Engineer: A glycine, with no side chain of its own, sits among the bulky residues of a helix at this site. The target is an SMI1/KNR4 family protein from Gammaproteobacteria, and its partner is a 92-residue minibinder.

The target sequence is: MHMSTWKPITKSHLEGIIEISEFEMSSRAKIVWQKIKLPELQKWELSPLGDEGGGFWVVAIYGNCCLYFNDIEGGFNESTFTCWGEIDEYLSNQSELHHFVESVFINRG

The starting binder, our current lead, is: MKKFERRLLKKLIRALAKEFNTAEKFANIREELKAEYEGTPISAFLEEAVGISIEEFGKLMKEAIEKVGFTDDDLKDEDAFVAEVMKLVDEQ

Analyst: All structures and outcomes here are computed, and none has been tested by experiment.

Engineer: What does p.Phe4Asn + p.Glu48Ile do to the binder?

Analyst: It is predicted to be severely damaging. In the current lead, Phe4 on helix 1 rests against the target's Ile17 and Phe69, while Glu48 on helix 3 meets target His13. The variant has no reliable bound arrangement. Losing an aromatic ring from a hydrophobic patch could be costly, but the two effects cannot be separated.

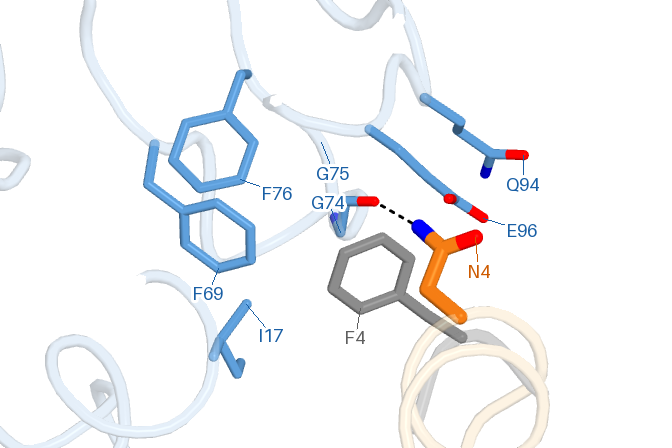
The site of p.Phe4Asn is shown with the old side chain in gray, the new one in orange, and target residues including Ile17, Phe69 and Phe76 in blue. Throughout, dashed lines are the polar contacts of just the one model drawn; only those that persist from model to model count as bonds in the text.

Engineer: And p.Glu48Tyr on its own?

Analyst: That design ranks far worse. Tyrosine lies against target His13 just as glutamate does, so the contacts don't explain the drop. A large, rigid ring may fit poorly in this polar corner.

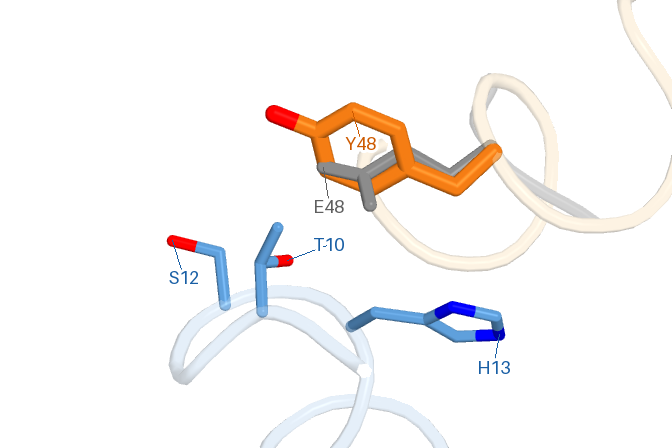
Here p.Glu48Tyr appears beside target Thr10, Ser12 and His13.

Engineer: How about p.Phe45Tyr + p.Glu48Thr, both on helix 3?

Analyst: The pair is predicted to be tolerated, with no gain, so the current lead stays. Phe45 covers the target's Gly16, Ile17 and Ile20. Tyrosine keeps a ring over the glycine but trades Ile17 for target His13, to which Thr48 hydrogen-bonds. Elsewhere, binder Phe4 reaches target Gly75 and Phe76, and binder Arg7 bonds to the backbone of target Gln94. Extra contacts need not improve a design.

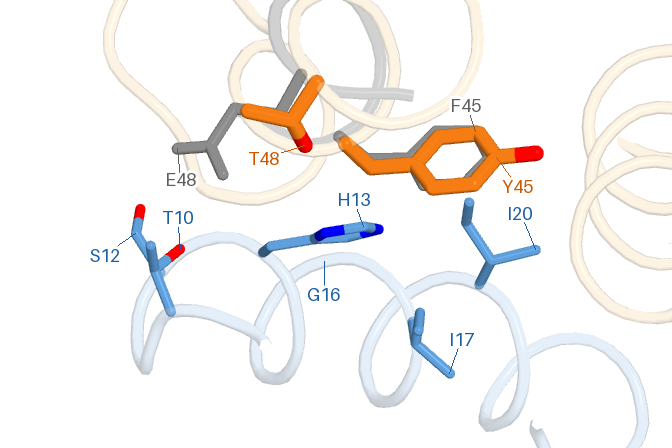
The pair p.Phe45Tyr + p.Glu48Thr is drawn with target residues including His13, Gly16, Ile17 and Ile20.

Engineer: What happens with p.Lys11Arg on helix 1?

Analyst: Computed binding is essentially unchanged. Either side chain lies along target Glu24 and forms a salt bridge with target Glu96. A long, positive residue seems to suit these acidic neighbours, and the current lead keeps lysine.

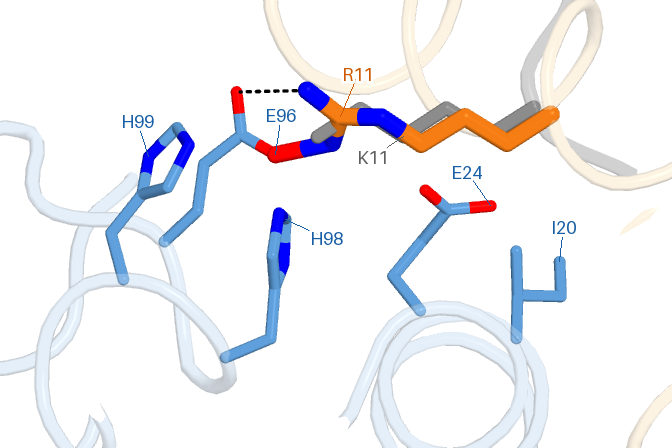
Target residues around p.Lys11Arg include Ile20, Glu24 and Glu96.

Engineer: And p.Arg7His, a turn earlier?

Analyst: It is predicted to bind more tightly and becomes the current lead. Arg7 only grazes the target's Gln94 and Glu96, whereas histidine sits against Glu96 and hydrogen-bonds to it. Binder Phe4 also gains contact with target Gly75 and Phe76. The shorter side chain may help this end of the helix settle.

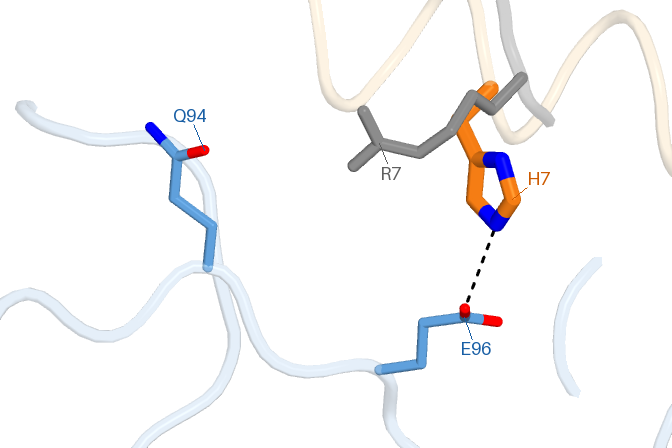
This view shows p.Arg7His with target Gln94 and Glu96.

Engineer: Where does p.Phe4Leu + p.Ile42His rank?

Analyst: Far worse than the current lead. Leu4 keeps the target's Phe69, Phe76 and Glu96 but loses Ile17, Gly74 and Gly75. On helix 3, His42 hydrogen-bonds to target Glu19 and gives up isoleucine's contact with target Ile20. Binder Leu12 also leaves target Phe23. A new bond from binder Lys2 to the target's Ile72 backbone and packing of binder Glu5 on target Ile17 don't rescue it. Poorer hydrophobic packing is a plausible cause, from either substitution or both.

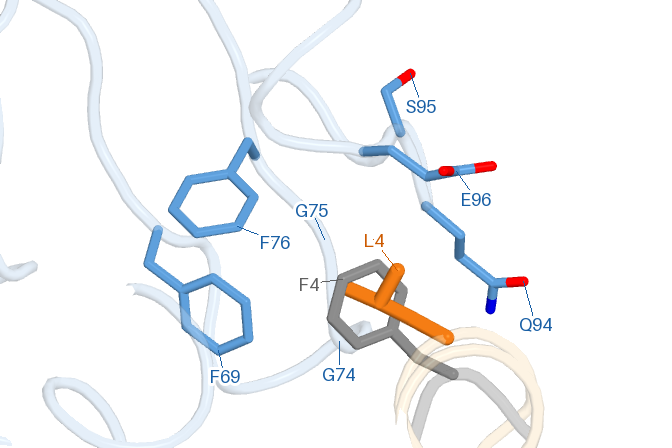
The p.Phe4Leu substitution is shown among target residues including Phe69, Phe76 and Glu96.

Engineer: What about p.Pro41Arg on helix 3?

Analyst: Computed binding goes down sharply. Pro41 nestles against the target's Glu15 and Glu19, so a positive charge might look attractive, yet the variant cannot be placed on the target with confidence. Proline's compact shape or its constraint on the backbone may matter more than charge pairing.

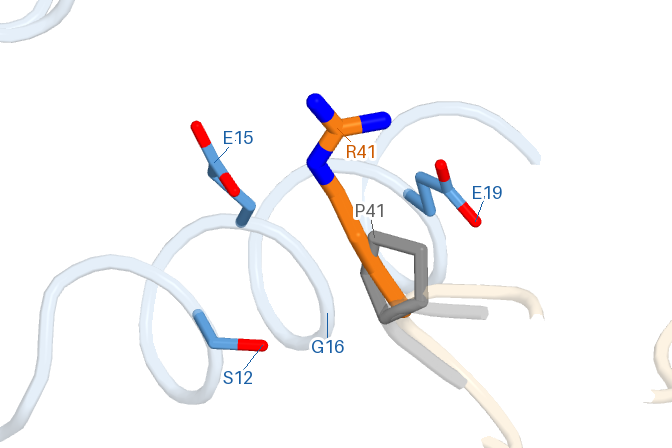
Target Ser12, Glu15, Gly16 and Glu19 surround p.Pro41Arg.

Engineer: And p.Pro41His at the same position?

Analyst: It is predicted to bind more weakly, though the loss is smaller than with arginine. Histidine still touches both target glutamates and adds hydrogen bonds to target Ser12 and Glu15. Those bonds apparently don't make up for proline's shape or rigidity, and Pro41 stays.

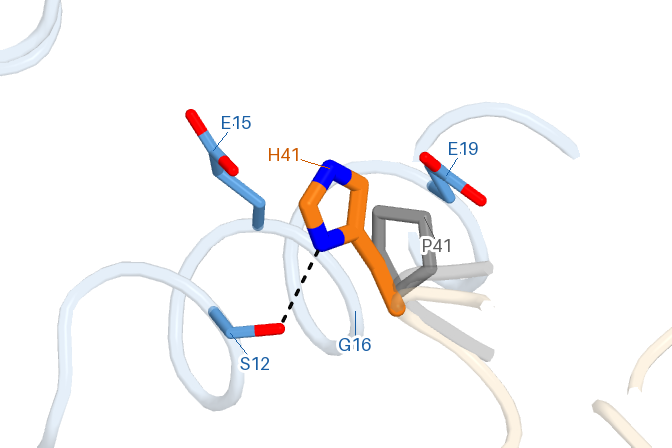
Here p.Pro41His is seen with target Ser12, Glu15, Gly16 and Glu19.

Engineer: How does p.Phe4Glu + p.Lys11Arg fare?

Analyst: It ranks far worse, with no dependable model of the complex. In the current lead, Phe4 fills the patch around target Ile17, Phe69 and Phe76, and Lys11 pairs with target Glu96. Since p.Lys11Arg alone is tolerated in the starting design, Glu4 is the likely cause. It would put a negative charge against hydrophobic residues and close to that same Glu96.

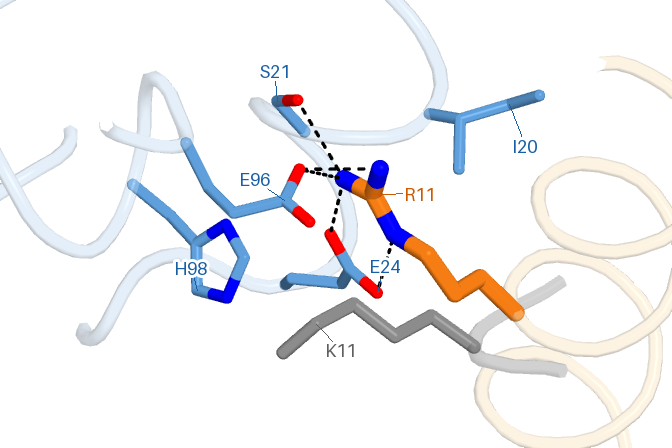
The p.Lys11Arg substitution is drawn near target residues including Ser21, Glu24 and Glu96.

Engineer: What does p.Phe4Ser do alone?

Analyst: It is predicted to be damaging. Serine makes no lasting contact with the target, so all the ring's packing disappears, and binder His7 stops resting against target Glu96. This isolates position 4 and suggests that a small polar residue leaves the patch unfilled.

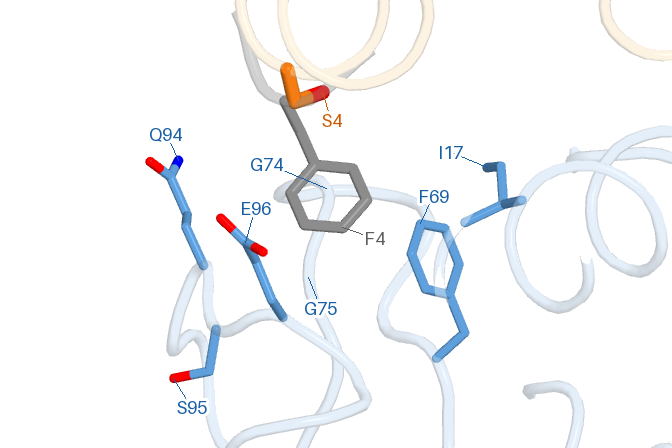
This close-up places p.Phe4Ser beside target residues including Ile17, Phe69 and Gly75.

Engineer: And p.Ala15Gln, farther along helix 1?

Analyst: That design ranks about level with the current lead and is not carried forward. Both alanine and glutamine touch target Phe23, while binder His7 loses its packing on target Glu96. There seems to be room for a longer side chain, but no reward.

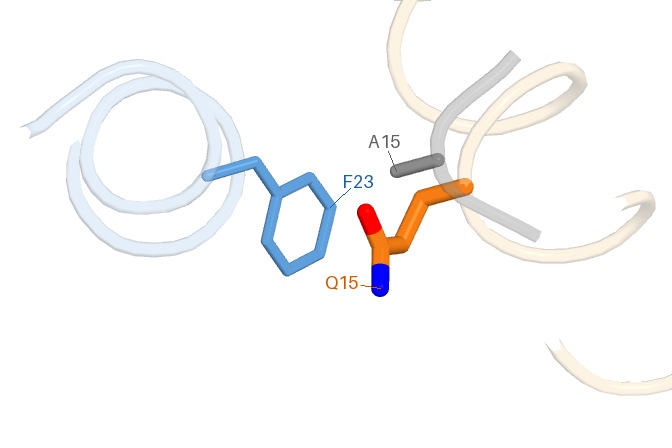
Target Phe23 is shown next to p.Ala15Gln.

Engineer: What comes of p.Leu12Met on that helix?

Analyst: Computed binding goes down. Methionine meets the target's Ile20 and Phe23 as leucine does, and binder Lys11 even adds packing on target Glu96, so the contacts offer no clear explanation. The more flexible methionine may cost more to hold in place.

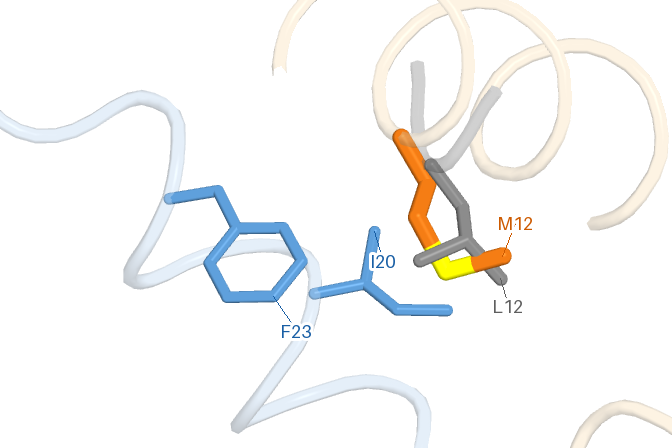
Here p.Leu12Met is drawn with target Ile20 and Phe23.

Engineer: How about p.Leu8Thr, also on helix 1?

Analyst: It is predicted to be advantageous, and the current lead now carries Thr8 with His7. Threonine retains leucine's contacts with target Ile17 and Ile20. Binder Lys11 gains a hydrogen bond to target Ser21, and binder Ile42 picks up target Phe23 as binder Leu12 lets it go. The smaller branched residue, which still offers a methyl group, may let the helices seat differently.

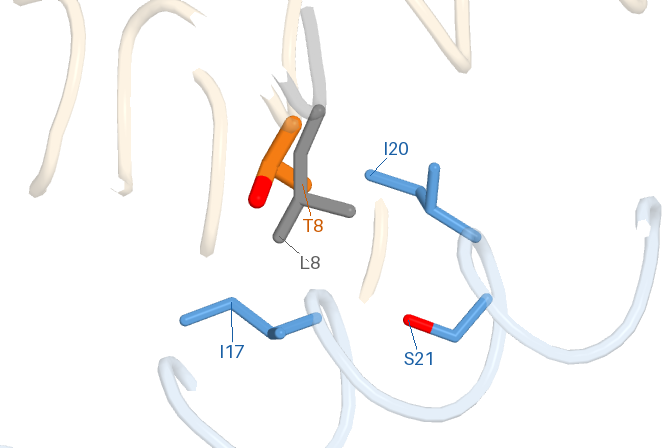
The view of p.Leu8Thr includes target Ile17, Ile20 and Ser21.

Engineer: What is the effect of p.Phe45Gln?

Analyst: The design is predicted to bind far more weakly, and its placement on the target is uncertain. In the current lead, Phe45 spans the target's His13, Gly16, Ile17 and Ile20. Glycine leaves a hollow on a helix that a flat ring can cover, and flexible, polar glutamine is probably a poor replacement. That fits tyrosine being tolerated here alongside Thr48.

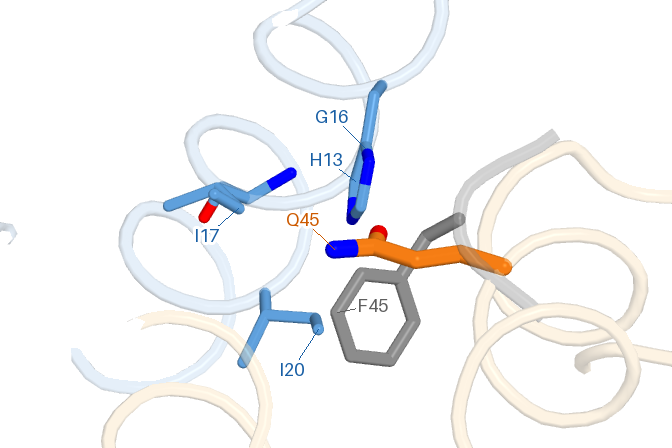
Target His13, Gly16, Ile17 and Ile20 frame p.Phe45Gln.

Engineer: And p.Glu5Asp + p.His7Arg on helix 1?

Analyst: Computed binding goes up, making this the current lead. Asp5 hydrogen-bonds to target His13, which Glu5 only leans on in the previous lead. Arg7 replaces histidine's bond to target Glu96 with a salt bridge and also bonds to the backbone of target Gln94, while binder Lys11 loses its bond to target Ser21. Neither substitution can take the credit alone. Arginine ranks below histidine in the starting design, so its value may depend on its neighbours.

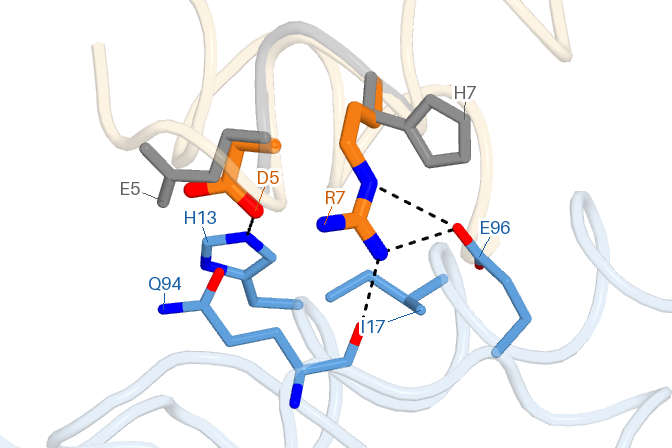
The pair p.Glu5Asp + p.His7Arg appears with target His13, Ile17, Gln94 and Glu96.

Engineer: What does p.Ile42Val do?

Analyst: It is predicted to be tolerated, without displacing the current lead. The shorter valine keeps target Glu19 but no longer reaches target Ile20 or Phe23. Binder Tyr37 comes into contact with that phenylalanine, which may offset the loss.

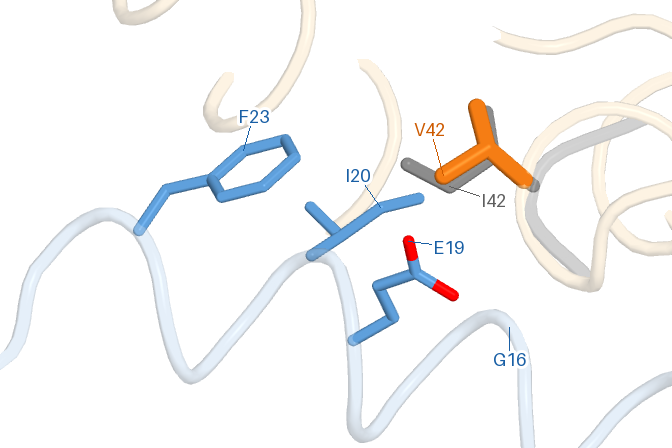
Around p.Ile42Val are target Gly16, Glu19, Ile20 and Phe23.

Engineer: And p.Glu36Lys on helix 2?

Analyst: The ranking hardly moves, and Glu36 stays. Neither side chain has a persistent contact with the target, which probably explains why reversing the charge matters so little.

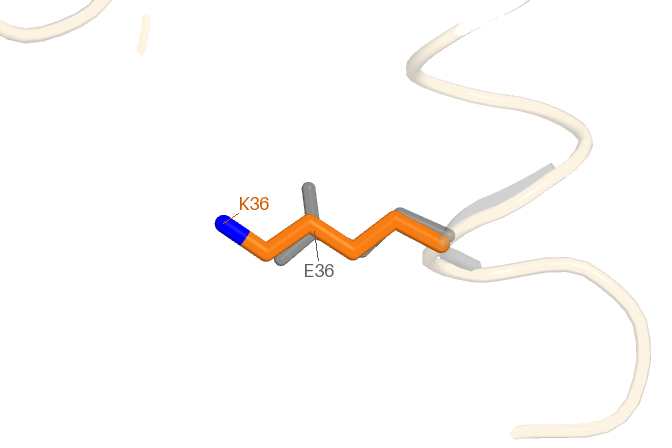
The p.Glu36Lys substitution is shown with no target residue near enough to draw.

Engineer: Which design ranks best overall?

Analyst: The one carrying p.Glu5Asp + p.Leu8Thr relative to the start, with position 7 back at arginine. It ranks far better than the starting design, and its interface is predicted with confidence.

Its sequence is: MKKFDRRTLKKLIRALAKEFNTAEKFANIREELKAEYEGTPISAFLEEAVGISIEEFGKLMKEAIEKVGFTDDDLKDEDAFVAEVMKLVDEQ

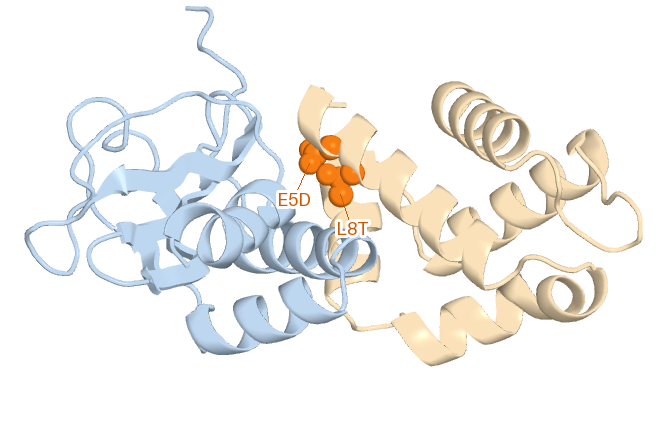
The whole final complex has the target in pale blue, the binder in pale orange, and the side chains that differ from the start as orange spheres.

Engineer: So what does this target want from a binder?

Analyst: The predictions favor two aromatic anchors: binder Phe4 in the patch formed by target Ile17, Phe69, Gly74, Gly75 and Phe76, and binder Phe45 over target Gly16. Around target Ile20 they favor branched side chains, with threonine over leucine at binder position 8, leucine over methionine at 12, and isoleucine or valine at 42. Proline is preferred at 41.

At the polar edges, the best model has binder Asp5 bonding to target His13, binder Glu48 bonding to target Thr10 and Ser12, and the binder's positive Arg7 and Lys11 facing the acidic patch of target Glu24 and Glu96. Binder positions 15 and 36 appear more forgiving. The predictions argue against small or polar replacements for either aromatic anchor, tyrosine at 48, and trading Pro41 for a larger residue, even one that adds hydrogen bonds.